A nanobody against single-stranded DNA-binding protein

A surface that mixes oily side chains with charges of both signs poses an awkward problem: a binder must cover the former without stripping water from the latter and leaving them unpaired. The site considered here, on single-stranded DNA-binding protein, was such a surface, formed by a helix, a strand and the chain's C-terminal tail. All structures and binding outcomes below were computed, not measured.

Target: MSGSVNKVILVGNLGKDPEVRRGQSGAKIVSFSLATSDTWNDRVSGERRERTEWHRIVIFNDRLADLAESFLRKGRKVYLEGALQTRKWTGQDGTENYTTEVIVDRFRGELVLLDSRPEGETQF

Starting nanobody: QVQLQESGGGSVQPGGSLTLSCAASGYTSSIYRMGWFRQAPGKENEGVAAINFAYGRLTYADSVKGRFTISRDNAKDTVYLRMNSLKPEDTAIYYCASRDTKNPKSGEWDYWGQGTQVTVSS

A model of the two together, with the target as the first chain:
Amino acid sequence: MSGSVNKVILVGNLGKDPEVRRGQSGAKIVSFSLATSDTWNDRVSGERRERTEWHRIVIFNDRLADLAESFLRKGRKVYLEGALQTRKWTGQDGTENYTTEVIVDRFRGELVLLDSRPEGETQF
Amino acid sequence: QVQLQESGGGSVQPGGSLTLSCAASGYTSSIYRMGWFRQAPGKENEGVAAINFAYGRLTYADSVKGRFTISRDNAKDTVYLRMNSLKPEDTAIYYCASRDTKNPKSGEWDYWGQGTQVTVSS
Repeated sequence: MSGSVNKVILVGNLGKDPEVRRGQSGAKIVSFSLATSDTWNDRVSGERRERTEWHRIVIFNDRLADLAESFLRKGRKVYLEGALQTRKWTGQDGTENYTTEVIVDRFRGELVLLDSRPEGETQF
Repeated sequence: QVQLQESGGGSVQPGGSLTLSCAASGYTSSIYRMGWFRQAPGKENEGVAAINFAYGRLTYADSVKGRFTISRDNAKDTVYLRMNSLKPEDTAIYYCASRDTKNPKSGEWDYWGQGTQVTVSS
């Protein structure tokens, strides 16, 4: 029985338009980078500081992939839930590399657009 | 490519309650909005309630606010309209409608059900 939790919750903005591809099964896969930022005042200088973290998001959930493809664009703000997954890959020079992604899969995950309502969606 | 089937209509006395269901089948993964419309005899079709899955947004006509509740069961691709405190003016044919991510045009509904009759009378 599982005694662990692997859950990521992010609110942030897309850095670019999503990329769409098909897996071996023909299933749609949507990926994008999401920025989250922290701001604070420097204790010594009083200056406002900002630190941005970039998260690689990969959506395998069919419905959420369709929503992302249709509605997400550079700069859009989203809430999402997913899980961390680190994959290993070998570079051309034989170097082993690791990439950590936030995975939104078929059975777990959420994606909610947080932008102002699009014109035309306020009425029937 | 999407079929919508309403159920749950019927006759009730004023003040009664009914719950309508709309089951979607076919290529339902692309549906991002579902809603209910109604048409009373001699009147134009009017929007009643809608749910937008992308923004998590609910919309209600003023005439039904506080009395009707729309909800969705994602596991079954089904939306419900719970209608409480029904009035004779709620008598109409109620239609389910859906909007598909493949047609992003504002204000257009892509698929429609056959309708289910709701009658509120003594």

Residues are numbered sequentially along each chain, not by an antibody scheme. Every mutation was in the nanobody, and each trial was made on, and compared with, the current lead, initially the starting design.

The first trial was Ile31→Met + Gly56→Arg. In CDR1, Ile31 hydrogen-bonded through its backbone to target Arg63, while Gly56 in CDR2 had no lasting contact. Predicted binding was stronger, and the variant became the current lead. Met31 kept the backbone bond, and Arg56 lay against target Val112 and formed a salt bridge with target Glu110. This new reach onto the strand was the likelier source of the gain, though the mutations were not separated.

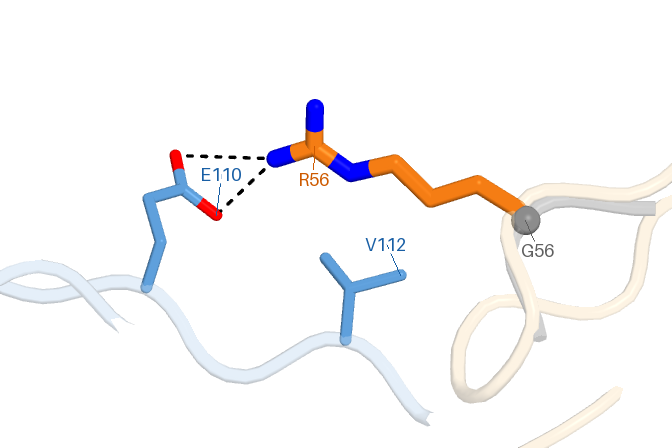
Gly56→Arg beside target Glu110 and Val112, with the old side chain gray, the new one orange and target residues blue. The close-ups each come from a single predicted structure, whose polar contacts are dashed; the discussion ignores those that don't recur across predictions.

Ala50→Phe + Phe53→Ser altered two CDR2 residues, the alanine resting on target Phe124 and the phenylalanine grazing target Arg63. The pair was predicted to be very damaging and was discarded. No reliable bound arrangement emerged. A ring at position 50 may have crowded the space occupied by Phe124, but losing Phe53 could also have mattered.

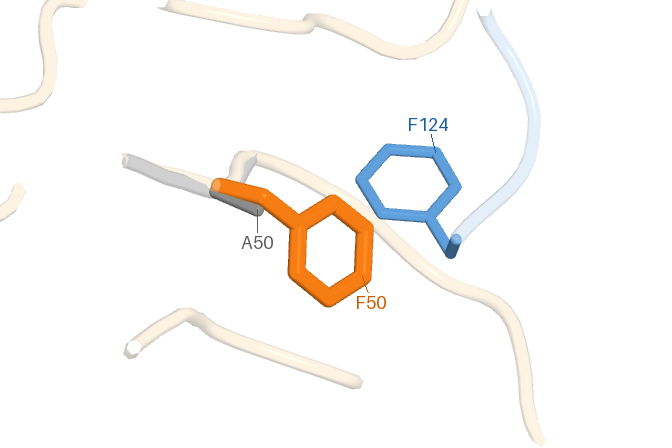
Ala50→Phe, overlaid on the earlier complex, with target Phe124.

In Ser29→Gly + Tyr55→Phe, the CDR1 serine had touched target Asp62 and hydrogen-bonded to Asp66, and the CDR2 tyrosine had lain on target Leu113. The change was predicted to be harmless but no improvement, so the current lead stood. Gly29 only brushed the helix, whereas Phe55 met target Phe71, Leu113 and Pro118. Either the two hydroxyls were dispensable, or better nonpolar packing offset a lost hydrogen bond.

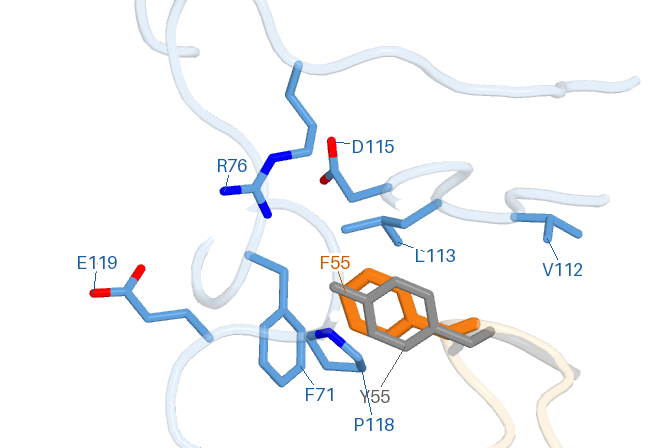
Tyr55→Phe among target residues including Phe71, Leu113 and Pro118.

Ala50→Leu + Tyr55→Arg replaced the residues resting on target Phe124 and Leu113, respectively. This variant was predicted to bind far worse and was dropped. It could not be placed on the target with confidence. Leucine may have been too bulky beside Phe124, and a charged arginine was probably a poor substitute for a ring against Leu113.

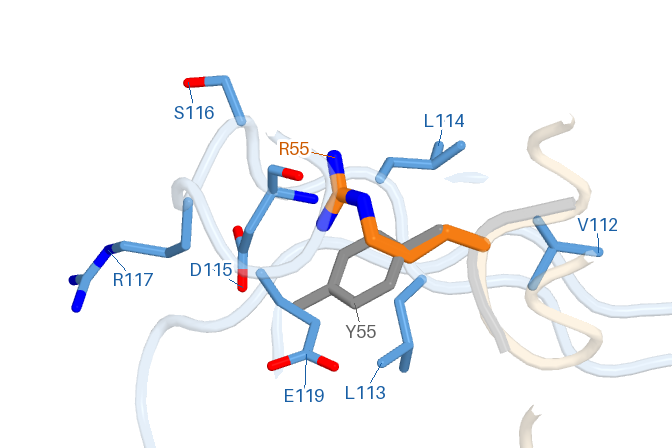
Tyr55→Arg, overlaid on the earlier complex, near target Val112, Leu113 and Arg117.

Next came Met31→Ile + Arg56→Asn. Met31 made the backbone bond to target Arg63, and Arg56 engaged target Glu110 and Val112. Predicted binding was essentially unchanged, and the current lead was retained. Ile31 made the same bond, while Asn56 still touched Val112 without a salt bridge. This suggested that covering Val112 counted for more than pairing charges, plausibly because water weakens exposed salt bridges.

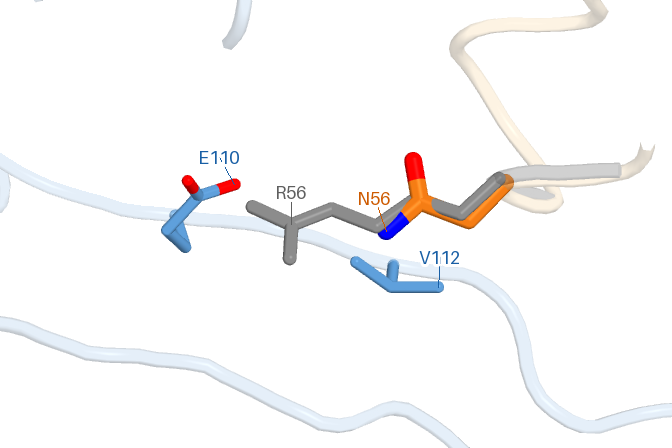
Arg56→Asn with target Glu110 and Val112.

Ser29→Gln + Tyr55→Trp returned to the serine at target Asp62 and Asp66 and the tyrosine on target Leu113. The combination was predicted to be advantageous and became the current lead. Gln29 preserved the serine's contacts and added target Arg63, and neighbouring Ser30 gained a hydrogen bond to Asp66. Trp55 spanned target Phe71, Leu113 and Pro118. Phenylalanine had reached these too without an overall gain, so the larger indole may have covered them more fully, or the benefit came from CDR1.

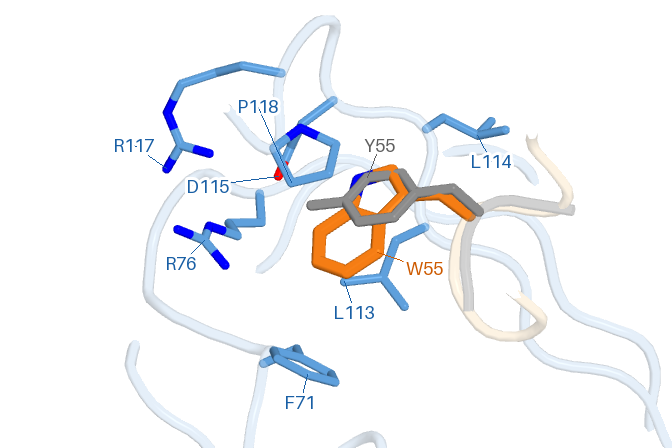
Tyr55→Trp among target residues including Phe71, Leu113 and Pro118.

Ser30→Asp + Phe53→Trp changed the serine bonded to target Asp66 and a phenylalanine that now had no stable partner. Predicted binding was weaker, and neither mutation was kept. Asp30 scarcely met Asp66, and Trp53 found no lasting contact. Exchanging a hydrogen-bond donor for a carboxylate beside another carboxylate was the likely cost, although the tryptophan may have contributed.

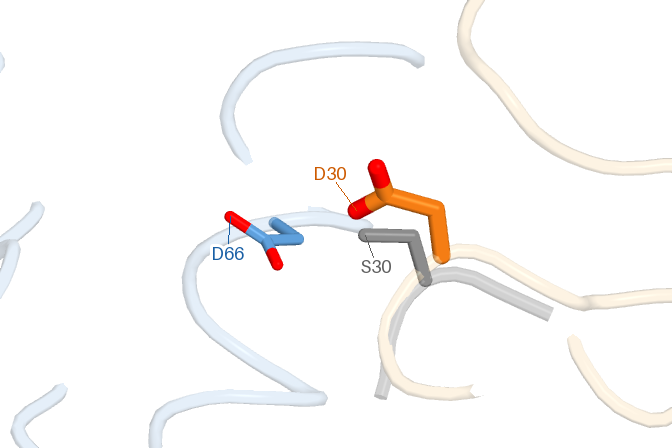
Ser30→Asp with target Asp66.

Pro104→Ala + Asp110→Asn involved two CDR3 residues, neither in steady contact with the target. These mutations were predicted to be helpful, and both passed into the current lead. Ala104 now rested on target Phe71, while the nanobody's Asn110 stayed out of contact. Removing the rigid proline may have let the loop settle against the ring, though an indirect effect of the lost negative charge was also possible.

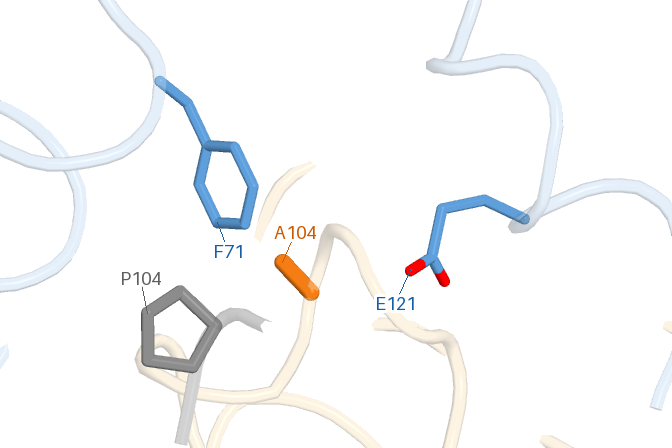
Pro104→Ala, with the earlier nanobody overlaid on the new complex, near target Phe71 and Glu121.

In Ala54→Ile + Thr101→Ile, the CDR2 alanine had sat against target Leu67 and Phe71, its backbone bonded to that of Leu113, and the CDR3 threonine had touched target Ser70. Predicted binding was much weaker, so the variant was rejected. Ile54 kept its contacts and added packing on Leu113, and Ile101 moved onto target Asp66 and Leu67. However, the nanobody's Thr28 and Asp77 lost polar links to target Arg63, as did Ser30 to Asp66. The added bulk probably shifted the nanobody along the helix.

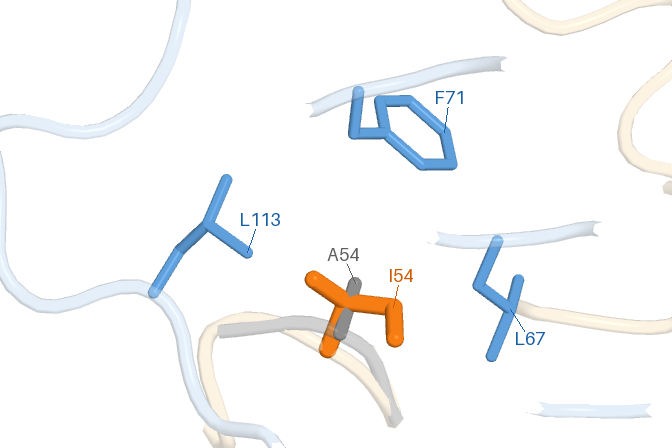
Ala54→Ile with target Leu67, Phe71 and Leu113.

Arg57→Tyr + Thr59→Ser concerned CDR2 residues lying against target Arg117 and Phe124, respectively. The variant was predicted to bind worse and was set aside. Tyr57 stayed on Arg117 and hydrogen-bonded to target Glu121, while Ser59 kept Phe124 and bonded to the backbone of target Gln123. These richer contacts did not explain the decline.

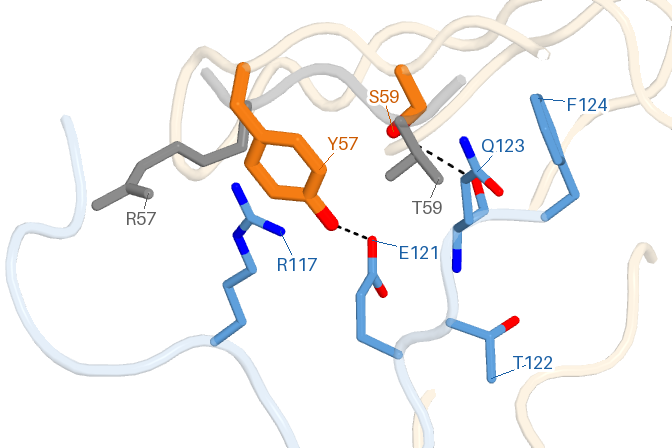
Arg57→Tyr + Thr59→Ser with target Arg117, Glu121, Gln123 and Phe124.

Arg33→Gly + Arg99→Ser replaced arginines in CDR1 and CDR3 that each formed a salt bridge with target Glu121. Arg33 also bonded to the backbone of Glu121 and Gln123. The change was predicted to be severely harmful and was not adopted. The complex had no dependable structure. Both counter-charges to Glu121 had gone, and with them, presumably, much of the hold on the tail.

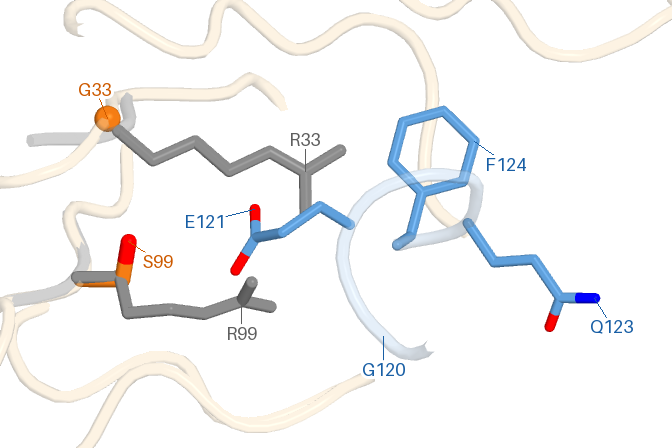
Arg33→Gly + Arg99→Ser, overlaid on the earlier complex, near target Glu121, Gln123 and Phe124.

Phe53→Tyr + Trp55→Arg paired a marginal contact with an extensive one. Phe53 skimmed target Arg63, whereas Trp55 in the current lead covered target Phe71, Leu113 and Ser116 through Pro118, and bonded to the backbone of Asp115. Predicted binding was far weaker, and the current lead remained. No trustworthy complex was obtained. Arginine at 55 again seemed the likelier cause, bringing charge to a nonpolar patch near target Arg117.

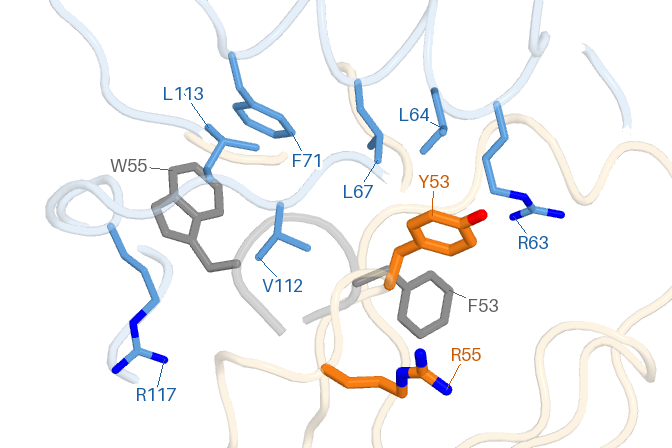
Phe53→Tyr + Trp55→Arg, overlaid on the earlier complex, near target Arg63, Phe71, Leu113 and Arg117.

Met31→Gln + Trp55→Gln altered the residue whose backbone bonded to target Arg63 and the indole over target Phe71, Leu113 and Pro118. This pair was predicted to be highly damaging and was abandoned. Its binding position was uncertain. Since glutamine could still supply a backbone bond at 31, suspicion fell on position 55, where even an uncharged polar group would poorly replace a ring.

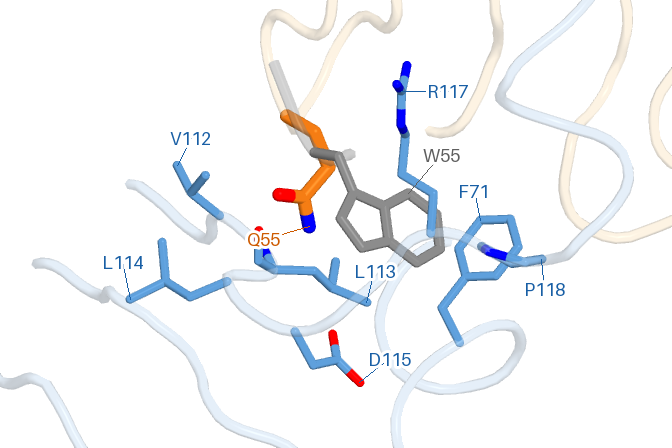
Trp55→Gln, overlaid on the earlier complex, near target Phe71, Leu113 and Pro118.

Trp55→Tyr + Arg56→Gly restored the starting residues in place of the broadly packed indole and the arginine on target Glu110 and Val112. The variant was predicted to bind much worse and was not kept. Tyr55 touched only target Leu113 and Pro118, Gly56 had no steady partner, and Ala54 lost target Leu67 while gaining Leu113. Reduced coverage by both mutated residues probably accounted for the loss.

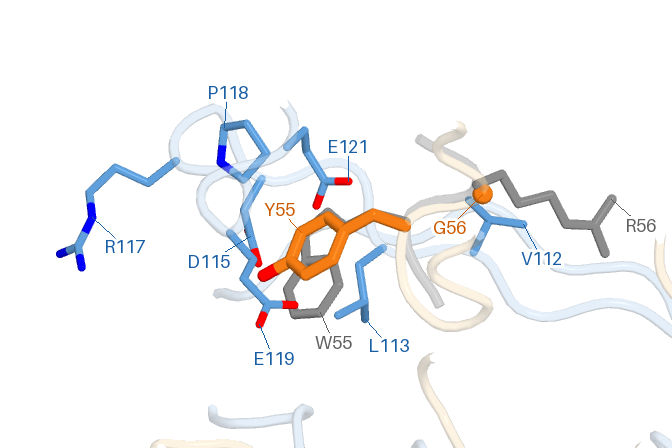
Trp55→Tyr + Arg56→Gly near target Val112, Leu113 and Pro118.

In Tyr32→Met + Arg57→Glu, the CDR1 tyrosine had touched target Phe71 and hydrogen-bonded to Glu121, and the arginine had lain against target Arg117. The mutations were predicted to be very harmful, leaving the current lead in place. Glu57 formed a salt bridge with Arg117, but Met32, on target Leu67 and Phe71, no longer reached Glu121. The nanobody's Thr28 and Ser30 also lost their bonds to the helix. The new ion pair apparently could not compensate for a loosened CDR1.

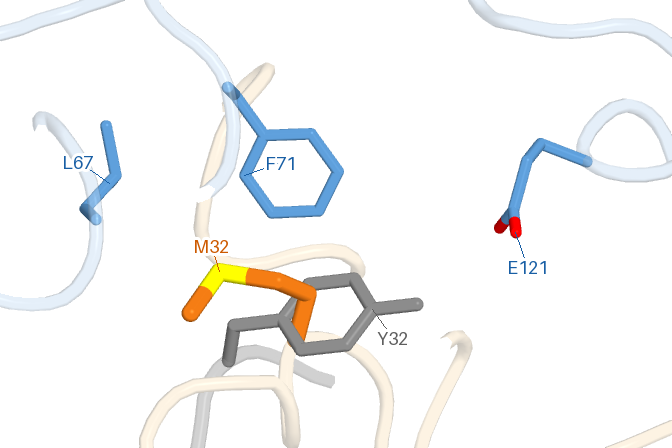
Tyr32→Met with target Leu67, Phe71 and Glu121.

Trp55→Phe + Arg99→Ser changed the indole on the patch around target Leu113 and an arginine paired with target Glu121. Predicted binding was much weaker, and the variant was rejected. Phe55 touched target Phe71, Leu113 and Asp115 but not Ser116 through Pro118, and Ser99 had no lasting contact. The nanobody's Arg33 also lost its bond to target Gln123. Phenylalanine had been tolerated earlier, which pointed toward Arg99, but it had then replaced tyrosine, so the smaller ring may have shared the blame.

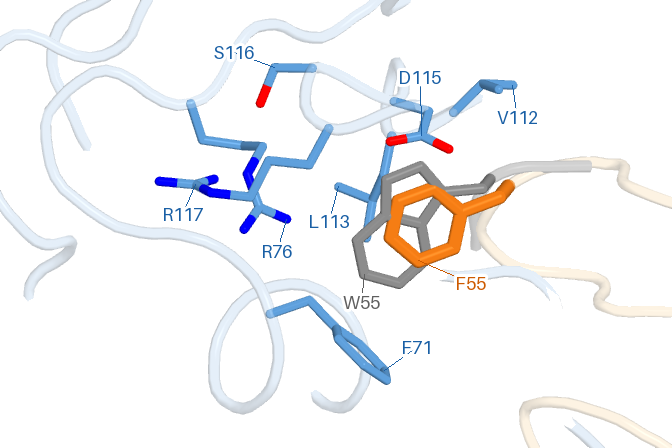
Trp55→Phe among target residues including Phe71, Leu113 and Asp115.

The best design carried Ser29→Gln + Ile31→Met + Tyr55→Trp + Gly56→Arg + Pro104→Ala + Asp110→Asn. It was predicted to bind far better than the starting nanobody, with a confidently modelled interface.

Final nanobody: QVQLQESGGGSVQPGGSLTLSCAASGYTQSMYRMGWFRQAPGKENEGVAAINFAWRRLTYADSVKGRFTISRDNAKDTVYLRMNSLKPEDTAIYYCASRDTKNAKSGEWNYWGQGTQVTVSS

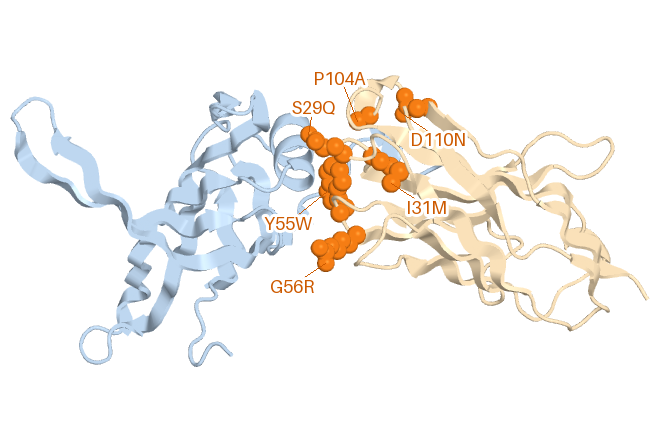
The whole final complex, with the target pale blue, the nanobody pale orange and side chains that differ from the start as orange spheres.

Although mutations were only tested in pairs, the predictions favored a consistent pattern. The target's Phe71, Leu113 and Pro118 were best served by an aromatic residue at nanobody position 55, preferably tryptophan, flanked by a small Ala54 and a side chain at 56 able to reach target Val112. Ala104 added cover on Phe71. On the tail, target Glu121 called for nanobody Arg33, Arg99 and Tyr32, and target Phe124 for the room left by Ala50. On the helix, the predictions favored neutral hydrogen-bonding residues at nanobody positions 28 to 30, facing target Arg63 and Asp66, with Asp77 pairing Arg63. They disfavored variants with arginine or glutamine at 55, added bulk at 50 or at 54 and 101, or an acid at 30, and new hydrogen bonds or salt bridges alone did not ensure stronger predicted binding.